The target was a bacterial AMP-binding protein, or possibly one domain of it: ADLPFLVAGPERLTFAEVYAVAQGVAKGLIAQHQVTPGDRIGIAMRNSPSWIALYMGIVMAGGVATLLNGWWQSEELATAVAEVECRLVFADPQRAKRLAEIDGLDVAVVTIDDVQPLGSALAALAGPTDVALPTIAPEDPATILF

The starting antibody Fv, numbered sequentially along each chain: VH: QVQLQQSGPGLVKPSGTLSLTCAVSGAPSKSLSNISWVRQSPGRGLEWIGGIQSNGSANYSPSLKSRVTMSVDQPKNQFSLHLTSVTAADTAVYYCARPLKLITYWGQGTLVTVSS VL: DIQLTQSPSSLSVSVGDRVTITCRASQALVLNLAWYQQKPGKAPKLLLYAVDTLESGVPSRFSGSGSGTDFTLTISSLQPEDFATYYCQHINSILFFGGGTKVEIK

Modelled complex:
């Protein structure tokens, strides 16, 4: 078995633990952020357990994980976000501050403290347990890379 | 720059329907708008009424959801608020607001008075 | 479900005073906290976002600090144009507001 799925400093996480957090995130995206299948949801975060669980949660909600690369020029990023009709961007604190200064970037940004333990970092995104998740087909779009 | 222009009548009779419109301009043509409605009555703070996306998806404050509806005319990028069965307690300045990045852009505000 | 509690609800102060306003959140926040100034008859005006980032054109006497559940707006030396009501705001798909702090002439 792949008992540790993620290791980040002192944090050791099984796949079941990451999946449970991701499931809670997916339900919160649907219930609290009104995400519907096909919505583009951005991630502007360094690699972390929070990044992975958030990616999984977006896809589980039927969203399209839109991975925002910090290497792009500011104008190019704003254009790309508008062209794909990105609904919302989740960002780590450093990237959230950078995004806030980009002229013409026309999307809401929600900040994740990705250095916190996974359960704490994404706790505010957890949705009600009774929220139904959509059926996701293998051919459904899942990711846009920038 | 994104701009929010409000319109609608400032006087509504009790039991009537309050109806306001917010026109959004200055956003990129493919940008999705997320518009919230907020009100501020005398002596009270700012109260979130609800929000609506360009695709028509809406979320309402639990205290008002039985009386509020919101809609969007997507070609015009115009967002509307309807609050039914109004009383004097609904007298307030109503704002449309748009969260972008980490800040909120505000319309100019519309004072709506509920009076006979 | 985030509640923001501002204190105090009002302050009576003089020009030149240092003013401190507190915003306490019911859950830990990260950067989605902003401060607004509102004068009668006007829409709220942004002062700070991302907890401590000063909006362009806002005087440097305004500053923000805080983390977790506790956040502070400070006016280092109050000026006559600073008499107003101040609000903290948490921003996500829903807008959450503090109850406001009215800063009045002593």
């Amino acid at each position: 078995a792949d008992l540790p799925f993620l290791v980040a400093g002192p944090e050791r996480l099984t796949f079941a633990e990451v999946y449970a957090v991701a499931q809670g995130v997916a339900k919160g995206l649907i219930a609290q952020h009104q995400v519907t299948p096909g919505d583009r949801i951005g991630i502007a975060m360094r690699n972390s357990p929070s990044w992975i669980a958030l990616y999984m949660g977006i896809v589980m909600a039927g969203g399209v994980a839109t991975l925002l690369n910090g290497w792009w020029q500011s104008e190019e990023l704003a254009t790309a976000v508008a062209e794909v009709e990105c609904r919302l961007v989740f960002a780590d604190p450093q990237r959230a501050k950078r995004l806030a200064e980009i002229d013409g970037l026309d999307v809401a940004v929600v900040t994740i403290d990705d250095v916190q333990p996974l359960g704490s970092a994404l706790a505010a995104l957890a949705g009600p347990t009774d929220v139904a998740l959509p059926t996701i087909a293998p051919e459904d779009p899942a990711t846009i890379l920038f | 720059q994104v701009q929010l222009q409000q319109s609608g009548p400032g006087l509504v009779k009790p039991s009537g329907t309050l109806s306001l419109t917010c026109a959004v301009s200055g956003a990129p043509s493919k940008s999705l708008s997320n518009i919230s409605w907020v009100r501020q009555s005398p002596g009270r703070g700012l109260e979130w009424i609800g929000g609506i996306q360009s695709n028509g998806s809406a979320n309402y404050s639990p205290s008002l959801k039985s009386r509020v509806t919101m809609s969007v005319d997507q070609p015009k990028n115009q967002f509307s608020l309807h609050l039914t069965s109004v009383t004097a307690a609904d007298t307030a300045v109503y704002y449309c607001a748009r969260p972008l990045k980490l800040i909120t852009y505000w319309g100019q505000g519309t004072l709506v008075t509920v009076s006979s | 479900d985030i509640q923001l509690t501002q204190s105090p609800s009002s302050l009576s102060v003089s020009v030149g005073d240092r003013v401190t306003i507190t915003c306490r959140a019911s859950q830990a926040l990260v950067l989605n906290l902003a401060w607004y100034q509102q004068k009668p008859g006007k829409a709220p005006k942004l002062l700070l976002y991302a907890v401590d980032t000063l909006e362009s054109g806002v005087p440097s006497r305004f500053s923000g600090s805080g983390s977790g559940t506790d956040f502070t707006l400070t006016i280092s030396s109050l000026q006559p144009e600073d008499f107003a009501t101040y609000y903290c705001q948490h921003i996500n798909s829903i807008l959450f507001f503090g109850g406001g702090t009215k800063v009045e002439i002593k």

Every structure and effect on binding here was a computed prediction, a reasonable guess rather than a measurement.

## VH K30R, VH L102P and VL L31F

We began with three substitutions. VH K30 formed a salt bridge with target E83, VH L102 lay against target A96, A100 and V109, and VL L31 against target P93, K97 and T111. Predicted binding deteriorated sharply versus the starting design, which remained the current lead. No reliable pose emerged. Proline might have distorted CDR-H3, or phenylalanine crowded its neighbours, but we could not separate the causes.

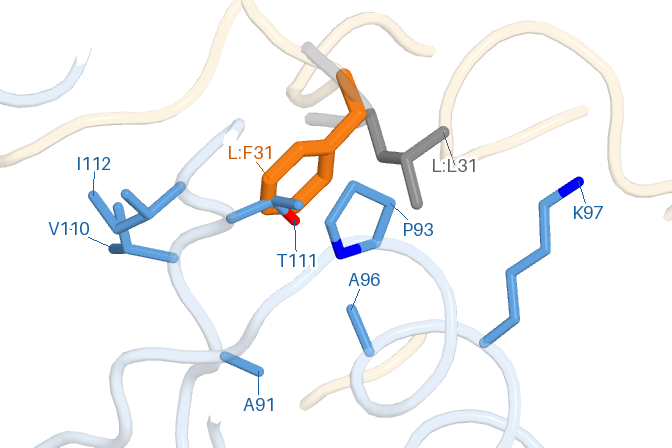
VL L31F, laid onto the earlier pose near target P93, K97 and T111, with the old side chain gray, the new orange and target residues blue. The close-ups each come from a single predicted structure, whose polar contacts are dashed; only those that persist from model to model count as bonds in the text.

## VL D52T

VL D52, in CDR-L2, paired with target K97. So, this mutant versus the current lead: they were predicted to bind about the same, and we kept aspartate. Threonine made no lasting contact, suggesting that the salt bridge was dispensable.

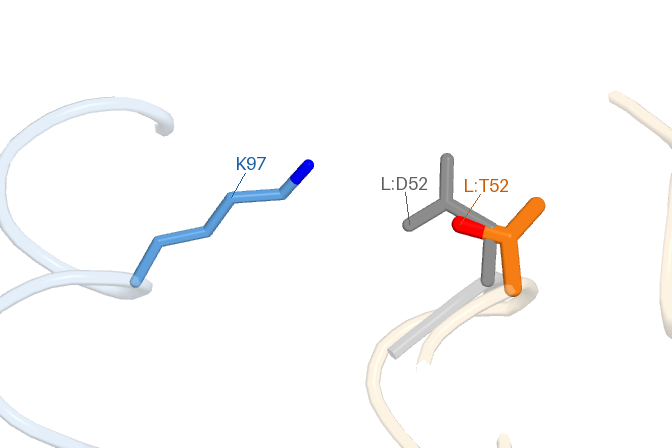
VL D52T beside target K97.

## VL N92S

VL N92, in CDR-L3, only grazed target H33 and V110. Introducing serine raised the predicted affinity, and this mutant became the current lead. Serine remained just as peripheral, but VL V30 now reached target I112. Perhaps the smaller side chain let the neighbouring loop settle.

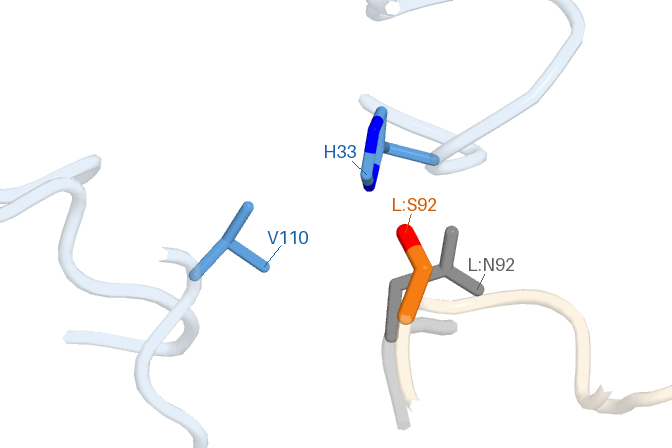
VL N92S near target H33 and V110.

## VH N55S, VH L100R and VL L31I

VH N55 brushed target D39, VH L100 rested on target D106 and V107, and VL L31 on its usual patch. Judged against the current lead, the mutant's modelled hold was far looser. Arginine added a salt bridge to D106, but serine had no stable partner and isoleucine retained only P93. VH K101 and L102 also lost contacts with target V109, which may have outweighed the new charge pair.

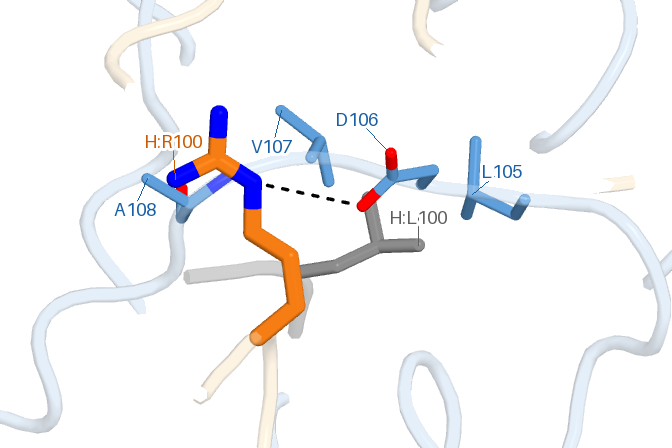
VH L100R with target L105 through A108.

## VH L100E

Next, CDR-H3 L100 changed alone, at its seat on target D106 and V107. Computed binding fell below the current lead's. Glutamate touched L105 and D106 but left V107, while VH K101 traded its hydrogen bond to target A100 for one to L105. Putting an acid beside D106 and giving up nonpolar packing probably both hurt.

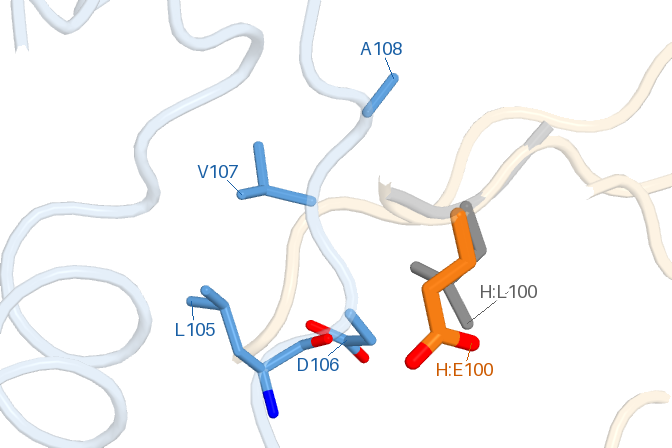
VH L100E with target L105, D106 and V107.

## VH A58L, L100K and K101L

VH A58 skimmed target Q34, and VH L100 covered D106 and V107. VH K101 hydrogen-bonded to the backbone of target A100 and I102, packed against A100, L105 and V109, and paired backbone to backbone with V107 and V109. Against the current lead, this mutant was predicted to bind far more weakly. It had no trustworthy pose. Losing the lysine's amino group was a plausible cause, though not one isolated here.

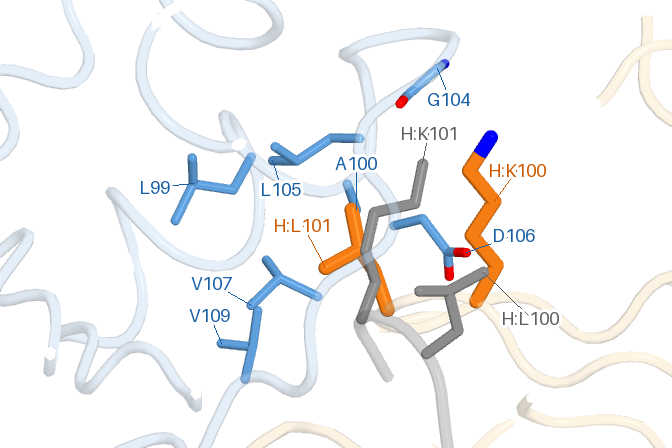
VH K101L and L100K near target A100, L105, D106 and V107.

## VH N59Y, L100N and L102I

VH N59 leaned on target Q34, VH L100 on D106 and V107, and VH L102 on A100 and V109. These substitutions greatly lowered the expected affinity. The binder shifted: tyrosine added target R87 and isoleucine kept both partners, but asparagine scarcely reached the D106 loop. Poorer packing there may have contributed.

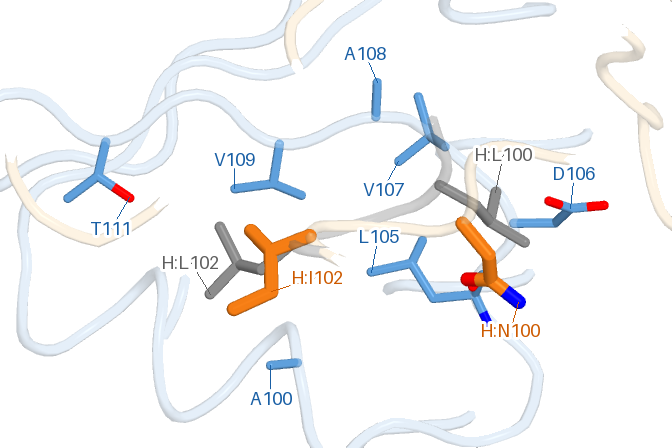
VH L102I and L100N near target A100, D106, V107 and V109.

## VL L31I

VL L31, in CDR-L1, sat on target P93, K97 and T111. With isoleucine as the only change, the predicted hold was looser than the current lead's. All three partners remained, yet VL N32 lost its hydrogen bond to the T111 backbone, VL S93 its bond to target H33, and VH L102 its contact with V109. In this background, branching near the backbone seemingly unsettled the surroundings.

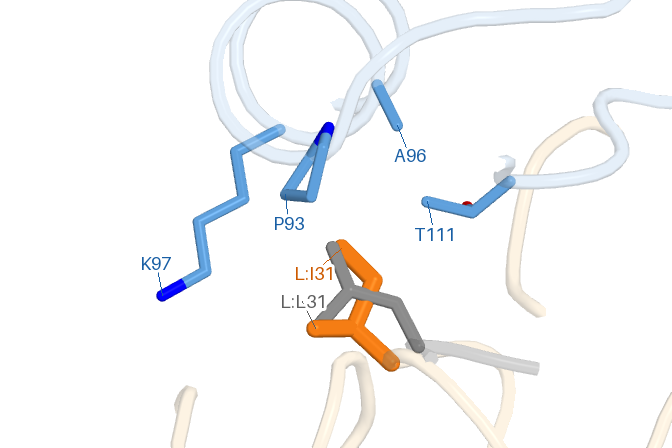
VL L31I against target P93, A96, K97 and T111.

## VH N55R, VH S57Y and VL S93R

VH N55 lay at the edge of target D39, the VH S57 backbone bonded to target Q34, and VL S93 hydrogen-bonded to target H33. Modelled binding deteriorated versus the current lead. In a shifted pose, VH R55 engaged D39 and Q34 but approached the like-charged target R87. Tyrosine packed on target Q32 and Q34, while VL R93 found no steady partner. Repulsion and the lost H33 bond may have outweighed the gains.

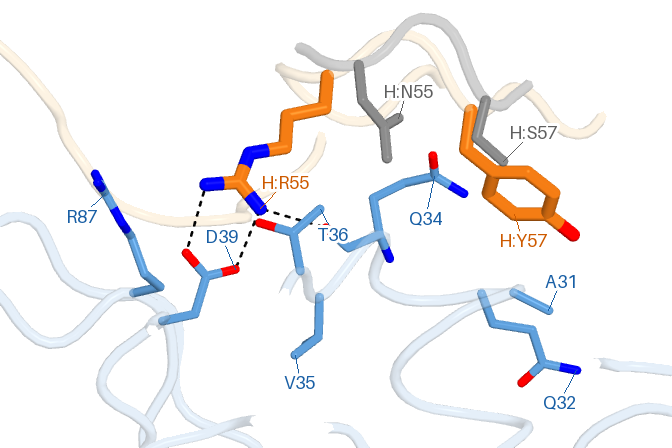
VH N55R and S57Y near target Q32, Q34, D39 and R87, with the old binder laid onto the new pose.

## VH P28S

VH P28, in CDR-H1, rested against target D106. So, serine versus the current lead: predicted binding was about equal, and proline stayed. The new residue's backbone hydrogen-bonded to D106, while VH R98 lost its salt bridge there, possibly an even exchange.

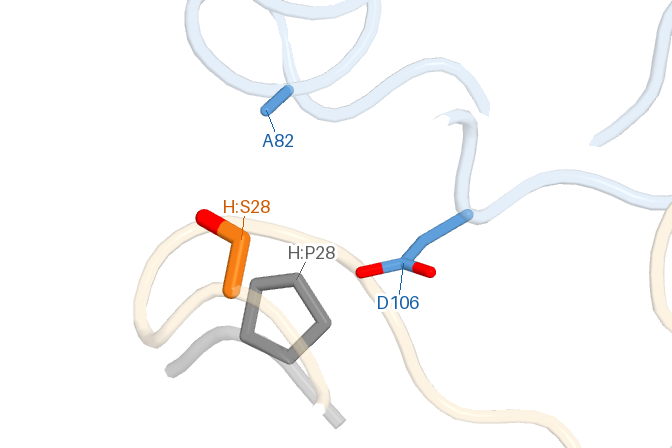
VH P28S with target A82 and D106.

## VH P28A, K30R and L102Y

These three VH residues touched target D106, E83, and the A100 and V109 pair, respectively. Introducing the substitutions sharply lowered the computed affinity, and no dependable pose remained. Tyrosine may have been too bulky, but K30R had now appeared in both mutants that combined it with a change at 102, so the blame stayed unresolved.

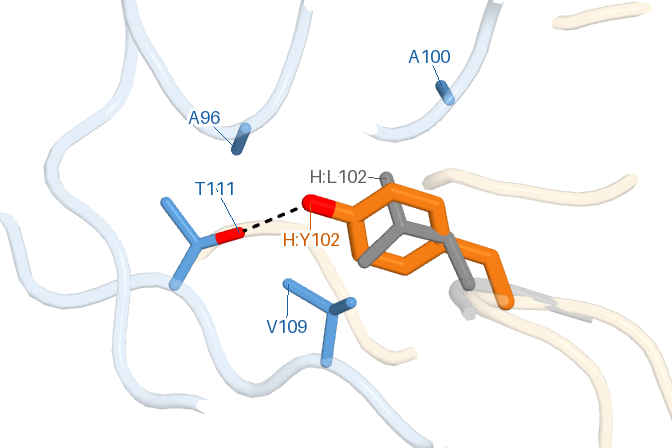
VH L102Y near target A96, A100, V109 and T111.

## VH K101M

Here only VH K101 changed, the residue bonding to the backbone of target A100, I102, V107 and V109. Judged against the current lead, the predicted hold was far looser, with no credible pose. Methionine, like leucine earlier, offered hydrocarbon bulk but no amino group. Lysine's charged tip probably anchored the loop on carbonyls at the end of the target's helix.

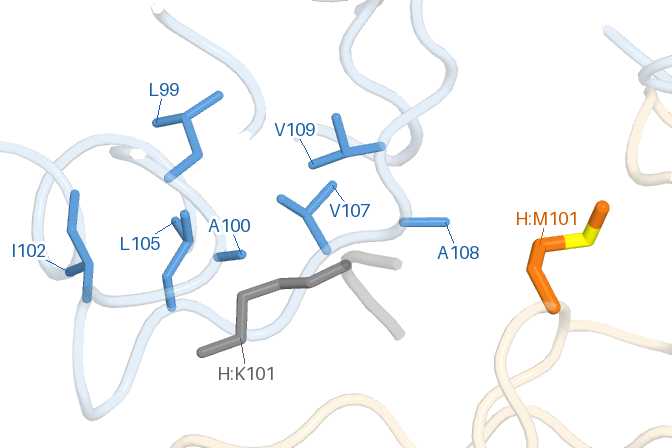
VH K101M, laid onto the earlier pose near target A100, I102, L105 and V109.

## VH S31D, N59V and L100R

VH S31 hydrogen-bonded to target D106, VH N59 touched Q34, and VH L100 covered D106 and V107. Expected binding deteriorated greatly versus the current lead. The pose was too uncertain to read. Aspartate might have repelled D106, although the other substitutions could also have been responsible.

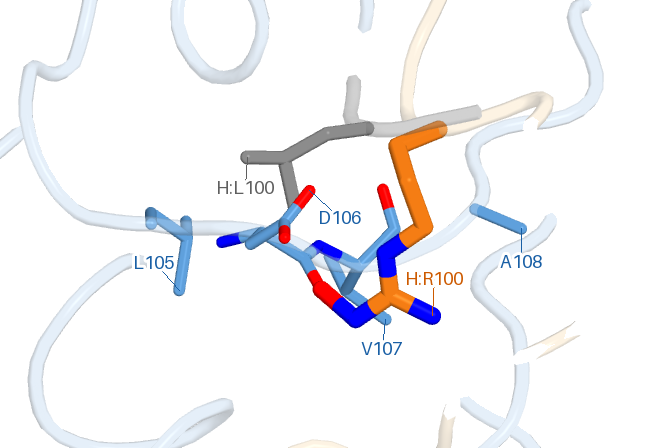
VH L100R near target D106 and V107.

## VH I35L, VL V30G and VL L31I

VH I35 had no regular target contact. VL V30 lay along target T111, I112 and D113, and VL L31 on P93, K97 and T111. This mutant was predicted to bind tighter, and it became the current lead. VH L35 stayed off the target and glycine hardly touched it. Isoleucine, however, added target A96 and a backbone hydrogen bond to T111, while VL N32 gained V110 and VH Q53 bonded to the H33 backbone. Glycine may have freed CDR-L1 to settle, but no substitution could be credited alone.

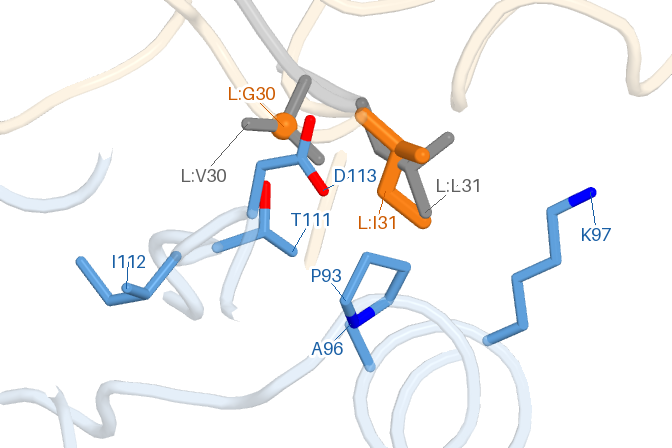
VL L31I and V30G near target P93, A96, K97, T111 and D113.

## VH P28A

VH P28 still leaned on target D106. Introducing alanine left the predicted affinity about unchanged, so we retained proline. Alanine made no persistent contact, and hydrogen bonds rearranged around target H33, Q34 and R87. As with serine, the proline's packing appeared expendable.

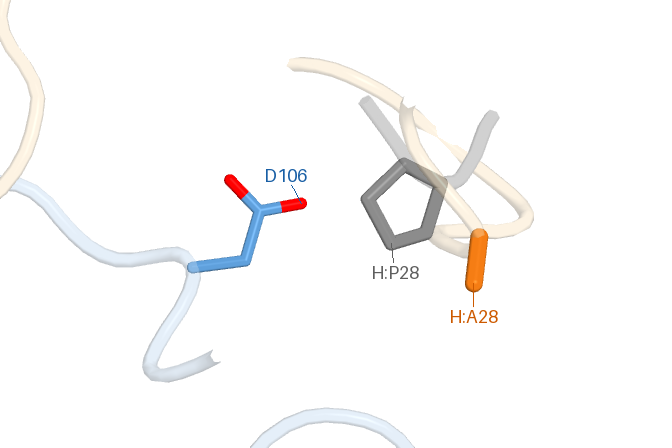
VH P28A beside target D106.

## VL I31L

VL I31 packed on target P93, A96, K97 and T111, and its backbone bonded to T111. With leucine restored, the modelled hold was neither firmer nor looser than the current lead's, and isoleucine stayed. Leucine gave up A96 and that backbone bond. The earlier gain therefore probably owed more to VL V30G, VH I35L or both.

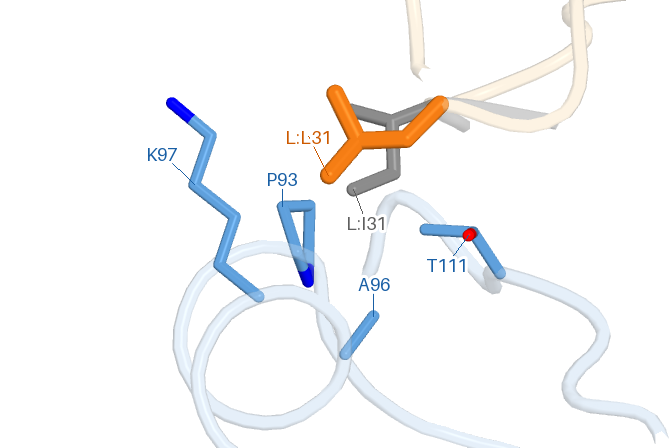
VL I31L against target P93, A96, K97 and T111.

## What the predictions favored

The best design carried VH I35L and VL V30G, L31I and N92S. It was predicted to bind far better than the start, with a confidently modelled interface.

Its sequence was: VH: QVQLQQSGPGLVKPSGTLSLTCAVSGAPSKSLSNLSWVRQSPGRGLEWIGGIQSNGSANYSPSLKSRVTMSVDQPKNQFSLHLTSVTAADTAVYYCARPLKLITYWGQGTLVTVSS VL: DIQLTQSPSSLSVSVGDRVTITCRASQALGINLAWYQQKPGKAPKLLLYAVDTLESGVPSRFSGSGSGTDFTLTISSLQPEDFATYYCQHISSILFFGGGTKVEIK

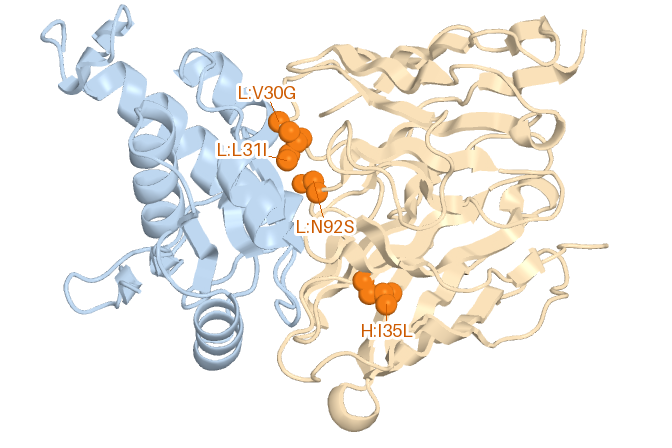
The whole final complex, with the target pale blue, the binder pale orange and side chains differing from the start as orange spheres.

What did this target want? Above all, the predictions favored lysine at VH 101, its tip bonding to the target backbone at A100 and I102, its main chain pairing with V107 and V109. They favored leucine on either side: at VH 100 over target D106 and V107, and at VH 102 against A96, A100 and V109, although 102 was never changed alone.

VL N32 continued the backbone recognition at target V109 and T111, while VL 31 suited leucine or, in the final background, isoleucine. Polar side chains at VH 53 and VL 93 met target R87 and H33. Small residues nearby accompanied the gains: serine at VL 92 and, less certainly, glycine at VL 30. VH P28 and VL D52 were negotiable.

The predictions argued against a nonpolar residue at VH 101, an acid at VH 100 beside target D106, and new salt bridges bought at the cost of the existing fit.